User: The target is a group III truncated hemoglobin from Pseudomonadota.

Target sequence: MLDIAENIGRERVARIVNVFYERIQAHPTLQGPFAIVHDWPVHEEILTHFWWVTLGGKRYLDYPYAVARKHNEAGFTPELLVDWLALFREVINNELPTDLATGWIQRAEMIGQSLTYMHEVATRGGMARPGTGHPA

Starting binder: SIADEFYDLGDKLLALEIDPQSDPEEVKRVFKEFEEFAKKQIKKHPGDKELQELLKETPDYWKKQLDSWMERHRESQ

Here is the predicted structure of the unmutated complex.
């Protein structure tokens, strides 16, 4: 299935993103790192568009989302990413039939792989994150 | 800084990797930018062997990810 976004529908993508971020705010290990989110409706609007495009949907916002930089600024680690993906898989599987859920989850895992890789390179390369990764 | 450039280019590559509608010519252009970044930083840090090894390996990682994207893009044509 090459166009998962249209088969899910934009409103359903937005609702699933909302369900996921409500779960994050109550999650024992994820709620802390996400405490820096200032405006959840704005954050969710941006992330809904991010996932819409990732799923093959046509862009409707003129706002680039720097997912790797945002995760670095939030102090996100590969260990936290494992928890994030586990929760994401649970939410997606509960909300969608298997073929659509599999497609969305596969894309999330691909993103997670690249984020983990970038984190490992940055850490091993001495590229500390701004404002939170003090050499002290 | 090297960190700022690394994340700027990494986010561009990731955005292209995840967007099935990315322009294949833009994919190639951004990957070349990353290769030039890596070459530049290796030359600027001649005494840092671990950084050099990482910067030699990282373009291969992204090439693999983007080759997979290019395969999917060609099949969808």
């Amino acid at each position: 299935m090459l166009d998962i976004a249209e088969n899910i529908g934009r409103e359903r993508v937005a609702r699933i993103v909302n369900v996921f971020y409500e779960r994050i705010q109550a999650h024992p290990t994820l709620q802390g790192p996400f405490a820096i989110v200032h405006d959840w409706p704005v954050h969710e609007e941006i992330l809904t568009h991010f996932w819409w495009v990732t799923l093959g949907g046509k862009r409707y916002l003129d706002y680039p989302y720097a997912v790797a930089r945002k995760h670095n600024e939030a102090g996100f680690t590969p260990e936290l990413l494992v928890d994030w993906l586990a929760l994401f898989r649970e939410v997606i599987n509960n909300e969608l039939p298997t073929d659509l859920a599999t497609g969305w989850i596969q894309r999330a895992e691909m993103i997670g792989q690249s984020l983990t890789y970038m984190h490992e390179v940055a850490t091993r390369g001495g590229m500390a994150r701004p404002g939170t990764g003090h050499p002290a | 800084s090297i960190a700022d450039e690394f994340y700027d280019l990494g986010d561009k590559l990731l955005a292209l990797e995840i967007d099935p509608q990315s322009d294949p010519e833009e994919v190639k252009r951004v990957f070349k930018e990353f290769e030039e970044f890596a070459k530049k930083q290796i030359k600027k840090h001649p005494g840092d062997k671990e950084l050099q090894e990482l910067l030699k390996e990282t373009p291969d990682y992204w090439k693999k990810q983007l080759d997979s994207w290019m395969e999917r893009h060609r099949e969808s044509q």

All structures and effects on binding here are a model's predictions, not measurements.

I'm thinking about F6N+L54M for the binder. Worth it?

Reply: Probably not; binding is predicted to fall. The binder's Phe6 rests against the target's Met118, Val121, Ala122 and Met127, whereas Asn6 only hydrogen-bonds to the Met118 backbone. At binder position 54, methionine trades leucine's contact with target Arg124 for Glu120 and Val121. Lost hydrophobic packing is a plausible cause, but neither substitution is isolated. The starting design remains the current lead.

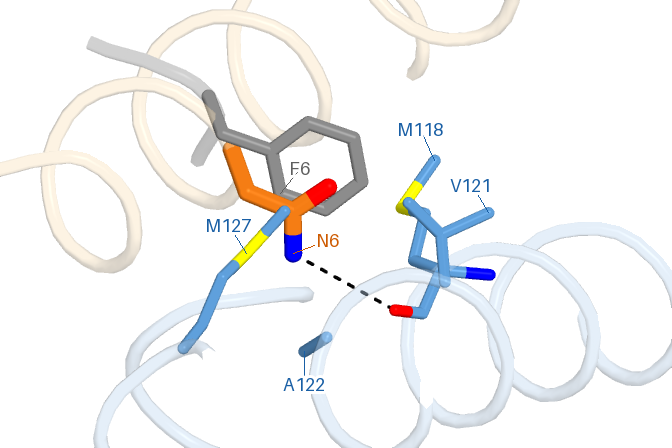
F6N, with the old side chain in gray, the new in orange, and target Met118, Val121, Ala122 and Met127 in blue. Each close-up shows one of several predicted models, with close polar atoms joined by dashes; the text goes by what most predictions agree on, which may be fewer bonds.

User: Tell me whether F6D+I18L leaves binding better or worse than the current lead.

Reply: Far worse, by prediction. The binder shifts, and its Asp6 finds no stable contact, perhaps because a charge suits that nonpolar patch poorly. Binder Leu18 keeps isoleucine's contacts with target Phe50 and Ile111 and adds a backbone hydrogen bond to Thr54, so suspicion falls mainly on the aspartate.

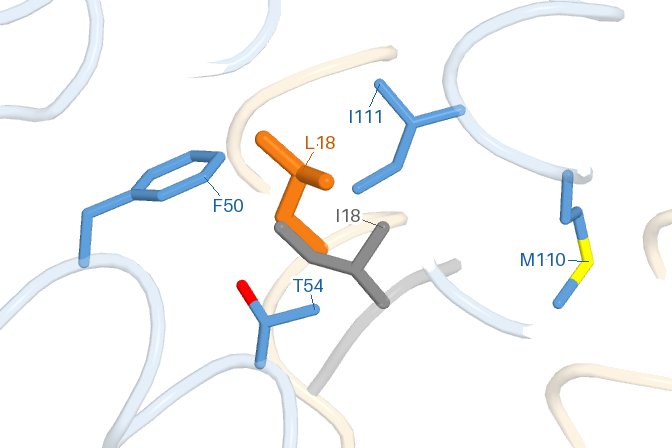
I18L, with target Phe50, Thr54, Met110 and Ile111.

User: What is the net effect of Y61H?

Reply: A predicted net loss in binding. Like tyrosine, the binder's His61 lies against target Ser114 and Tyr117 and hydrogen-bonds to the serine's side chain. The bond to the serine's backbone disappears, however, possibly because histidine has a shorter reach.

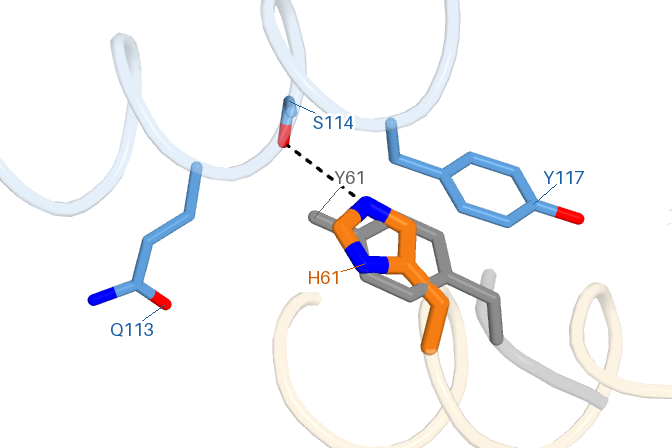
Y61H, with target Gln113, Ser114 and Tyr117.

User: Claim: the F6L variant binds better than the current lead. Agree or disagree?

Reply: Disagree; it is expected to bind worse. Binder Leu6 still meets target Met118, Val121 and Ala122, but Met127 loses contact with this position and with the binder's Ile2 and Ala3. Being hydrophobic is apparently not enough here.

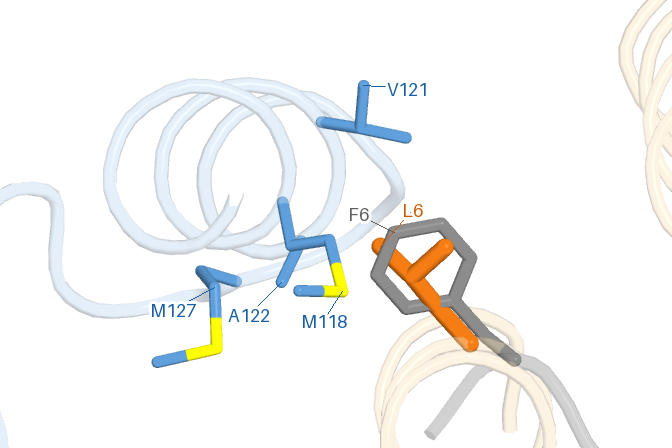
F6L, with target Met118, Val121, Ala122 and Met127.

User: Briefly: L14F+E50R and binding?

Reply: Little predicted effect. The binder's Leu14 touches only target Val67, while Phe14 also reaches Ala68, Ile111, Ser114, Leu115 and Met118. Binder Arg50 replaces glutamate's salt bridge to target Arg124 with one to Glu120, but sits near Arg124's like charge. Gains and costs may cancel, and the pair is not kept.

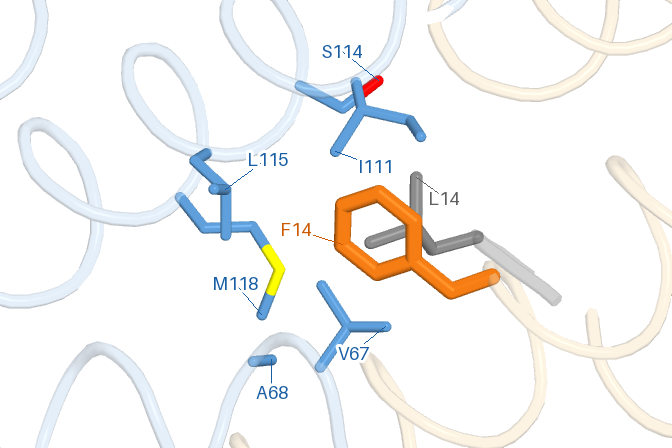
L14F, with target Val67, Ala68, Ile111, Ser114, Leu115 and Met118.

User: Does the D8P variant lose affinity?

Reply: Yes, a loss is predicted. The binder's Asp8 forms a salt bridge with target Arg69, which proline merely grazes. Proline also tends to distort helices, which could explain why binder Ile2, Ala3 and Phe6, all in this first helix, lose target Met127.

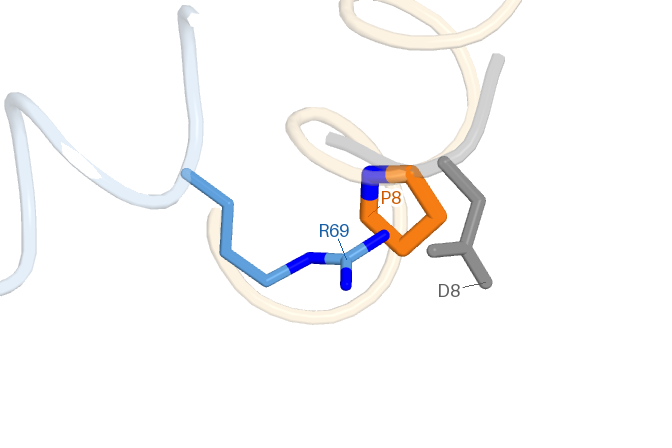
D8P, with target Arg69.

User: Would F6D+E17R be worth making?

Reply: Probably not; predicted binding falls steeply. In the current lead, Phe6 covers the target's patch around Met118, and Glu17 touches target Met110 and hydrogen-bonds to Ser114. The variant cannot be placed reliably, so its contacts are unknown. Aspartate at position 6 is again a suspect, though the arginine may contribute.

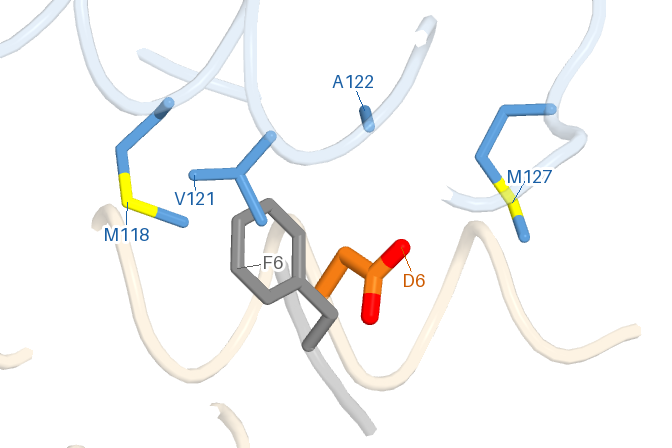
F6D, with target Met118, Val121, Ala122 and Met127.

User: Does E57W leave binding better or worse?

Reply: Worse, in the model. Glutamate and tryptophan at this position in the binder's third helix both just brush target Tyr117, so the large ring adds no real packing. Elsewhere, binder Glu17 loses its hydrogen bond to target Ser114, but the contacts offer no clear explanation.

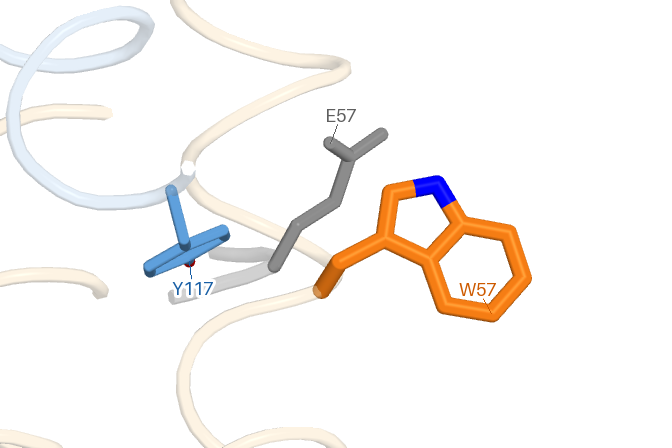
E57W, with target Tyr117.

User: What is the net effect of D19L?

Reply: Essentially none is predicted. Asp19, in a binder loop, touches target Val53 and forms a salt bridge with Arg59; leucine only skims them. New contacts elsewhere, such as binder Ile18 with target Thr54, may compensate. The current lead keeps Asp19.

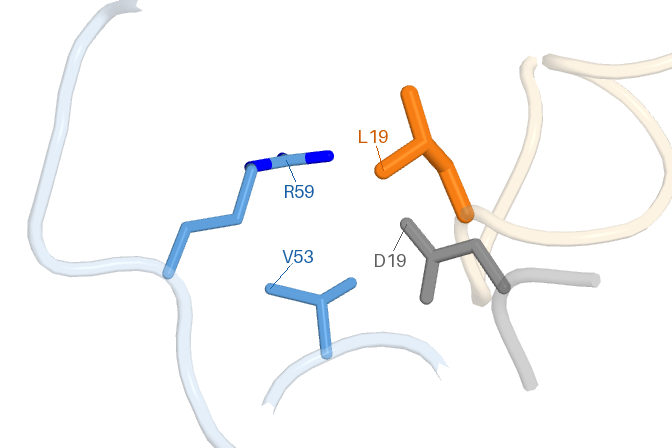
D19L, with target Val53 and Arg59.

User: Claim: the P20F variant is a better binder. Agree?

Reply: Agree, it is predicted to bind better, and it becomes the current lead. The binder's loop residue Pro20 grazes target Val53, Thr54 and Gly56, and Phe20 has no consistent contact, so the benefit may be indirect. Binder Ile18 gains target Thr54, and binder Tyr61 and Gln65 gain hydrogen bonds to the target backbone at Gln113 and Met110, respectively. The binder's Asp8 loses its salt bridge.

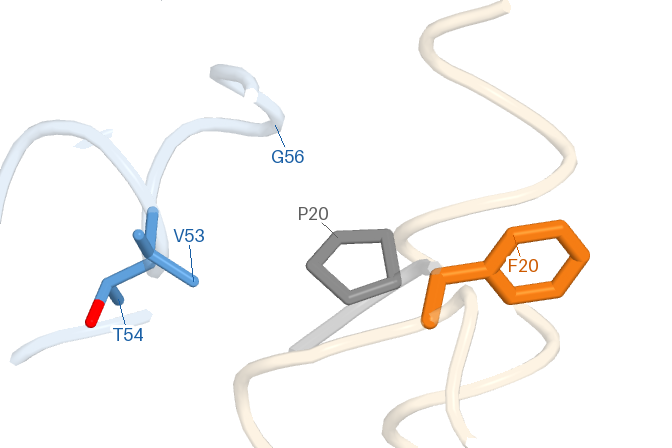
P20F, with target Val53, Thr54 and Gly56.

User: Briefly: L54T and binding?

Reply: It greatly impairs predicted binding. Binder Thr54 keeps leucine's contacts with target Val121 and Arg124 and even hydrogen-bonds to Arg124, whose salt bridge moves from binder Glu50 to Glu57. The contacts hardly explain so large a drop; threonine's smaller nonpolar surface and weaker helix preference might.

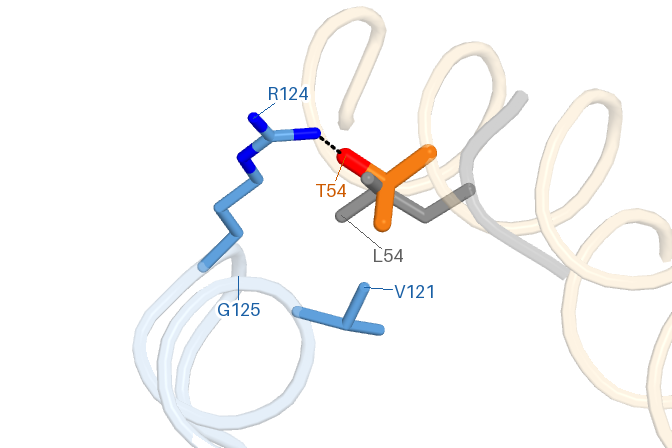
L54T, with target Val121, Arg124 and Gly125.

User: Does the A3M variant lose affinity?

Reply: Yes, according to the prediction. The binder's Ala3 touches target Met127, and methionine adds Ala122 and Ala128. The contacts don't account for the loss, but they show that touching more of the target need not help.

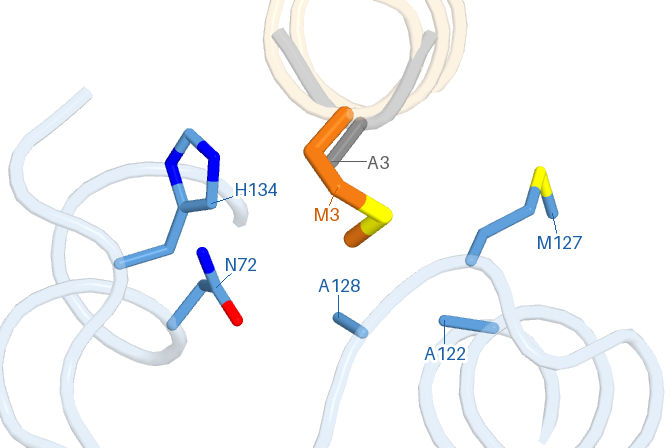
A3M, with target Asn72, Ala122, Met127, Ala128 and His134.

User: I'm considering F6M. Worth it?

Reply: Probably not; a large fall in binding is expected. Binder Met6 keeps target Met118 and Val121 but loses Ala122 and Met127. The binder shifts, and its Tyr7 no longer hydrogen-bonds to target Asn72. Together with the leucine result, this suggests the patch prefers phenylalanine's broad, rigid ring.

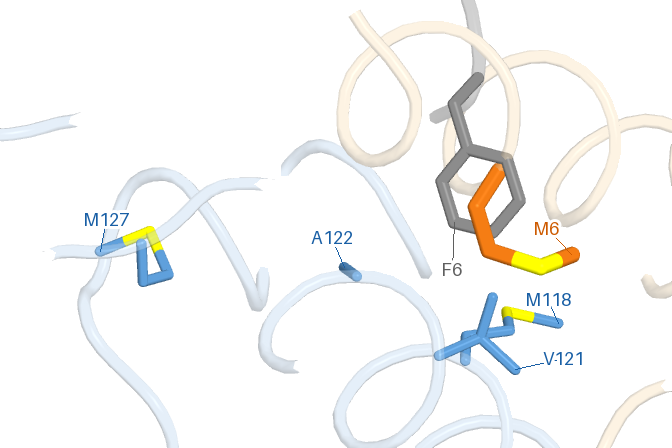
F6M, with target Met118, Val121, Ala122 and Met127.

User: Tell me whether I18N+T58H is better or worse than the current lead.

Reply: Its modelled binding is much worse. Binder Asn18 keeps target Thr54 but gives up isoleucine's hydrophobic partners, Phe50 and Ile111. Binder His58 retains threonine's packing and hydrogen bonding with target Tyr117 and adds a backbone bond, while binder Trp62 loses target Ser114 and Met118. Either substitution could be responsible.

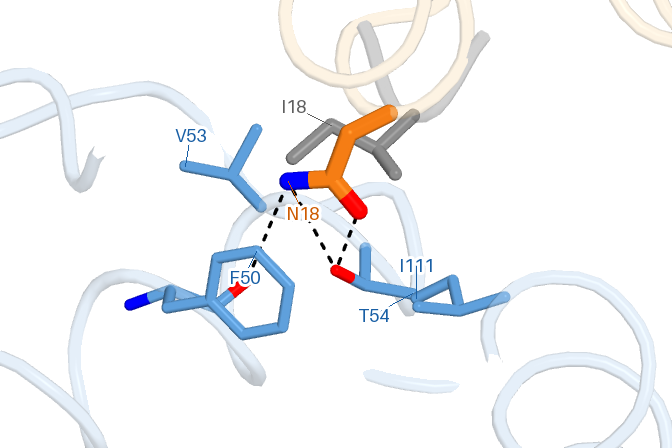
I18N, with target Phe50, Val53, Thr54 and Ile111.

User: What is the net effect of L51Q?

Reply: No appreciable change is predicted. The binder's Leu51 lies against target Gly125 and Met127. Glutamine stays on Gly125 and hydrogen-bonds to its backbone, while binder Phe37 and Leu55 pick up Met127. A neutral polar side chain seems tolerated, but the current lead keeps leucine.

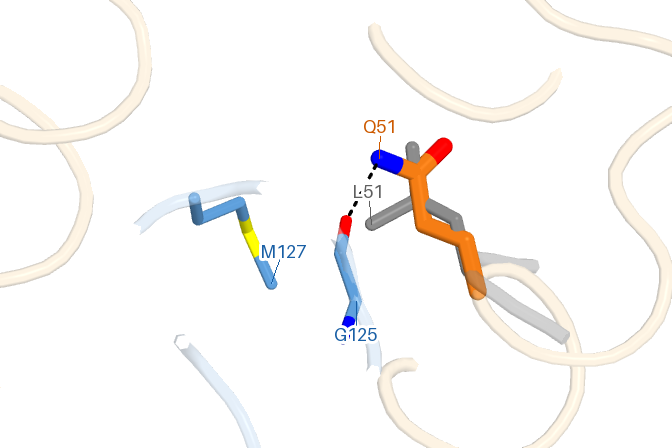
L51Q, with target Gly125 and Met127.

User: Claim: the Y7R+L51K variant binds better. Agree or disagree?

Reply: Disagree; it is predicted to bind far worse. The binder's Tyr7 nestles against target Ala68, Asn72, Met118 and Ala122 and hydrogen-bonds to Asn72, whereas arginine hardly reaches Met118. Binder Lys51 keeps only a glancing contact with target Gly125, and binder Phe6 loses target Met118 and Ala122. Removing the tyrosine probably matters, though the lysine may share the blame.

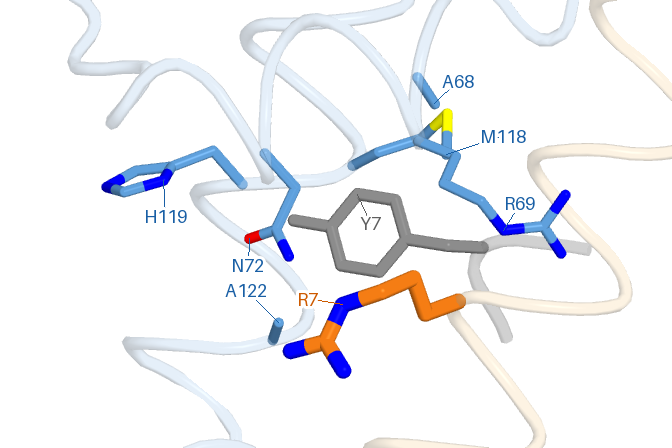
Y7R, with target Ala68, Arg69, Asn72, Met118, His119 and Ala122.

User: Briefly: Q21N+Q65R and binding?

Reply: The pair improves predicted binding and becomes the current lead. Binder Gln21 has no lasting contact, while Asn21 lightly brushes the target loop at Gly56, Gly57 and Lys58. Binder Arg65 retains glutamine's hydrogen bonds to the target's Met110 backbone and Ser114. Binder Asp8 regains its salt bridge to target Arg69, though Glu17 and Tyr61 lose hydrogen bonds. These changes don't clearly explain the gain, and neither substitution can be credited alone.

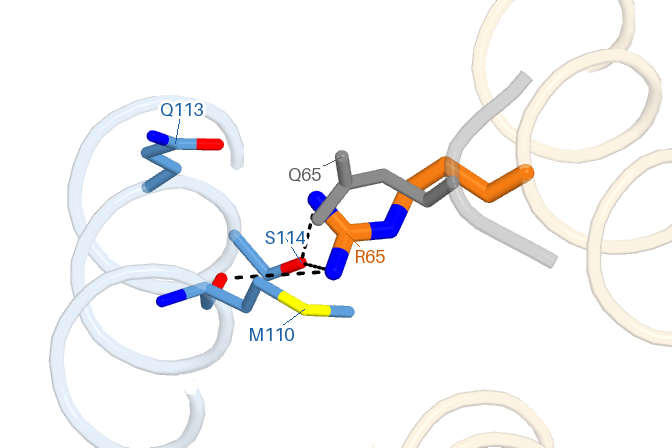
Q65R, with target Met110, Gln113 and Ser114.

User: Which design is best overall, and what does this target want?

Reply: The best carries P20F+Q21N+Q65R. It is predicted to bind far better than the start, with a confidently modelled interface in which its Phe20 touches target Leu2.

Final binder: SIADEFYDLGDKLLALEIDFNSDPEEVKRVFKEFEEFAKKQIKKHPGDKELQELLKETPDYWKKRLDSWMERHRESQ

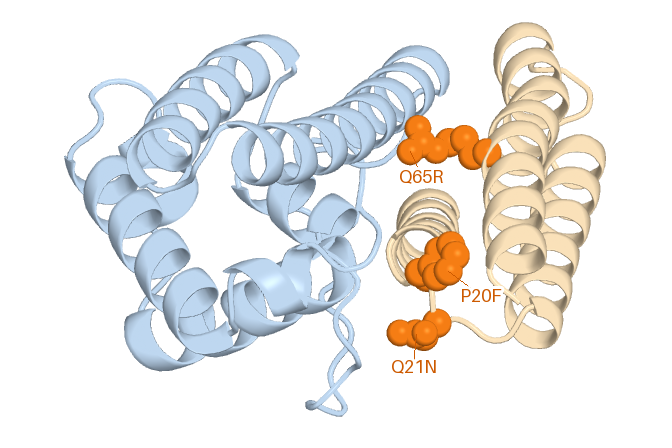
The final complex, with the target in pale blue, the binder in pale orange, and side chains that differ from the start as orange spheres.

The predictions favor a first helix with Phe6 on the target's Met118, Val121, Ala122 and Met127, Tyr7 bonded to target Asn72, and a small Ala3. They also retain binder Asp8 beside target Arg69, Asp11 bonded to the target backbone from Val67 to Arg69, and hydrophobic Ile18 against target Phe50 and Ile111, although Tyr7, Asp11 and Ile18 are never varied alone.

In the third helix, they favor Leu54 against target Val121 and Arg124, and Tyr61 beside target Ser114 and Tyr117. Phe20 helps in the loop, as does Asn21 combined with Arg65, while binder positions 19 and 51 tolerate some change.

The predictions argue against replacing the binder's Phe6, even with leucine or methionine, and against proline at 8, threonine at 54, histidine at 61, methionine at 3 or tryptophan at 57. Preserving the aromatic and hydrophobic fit appears to matter more than simply adding contacts.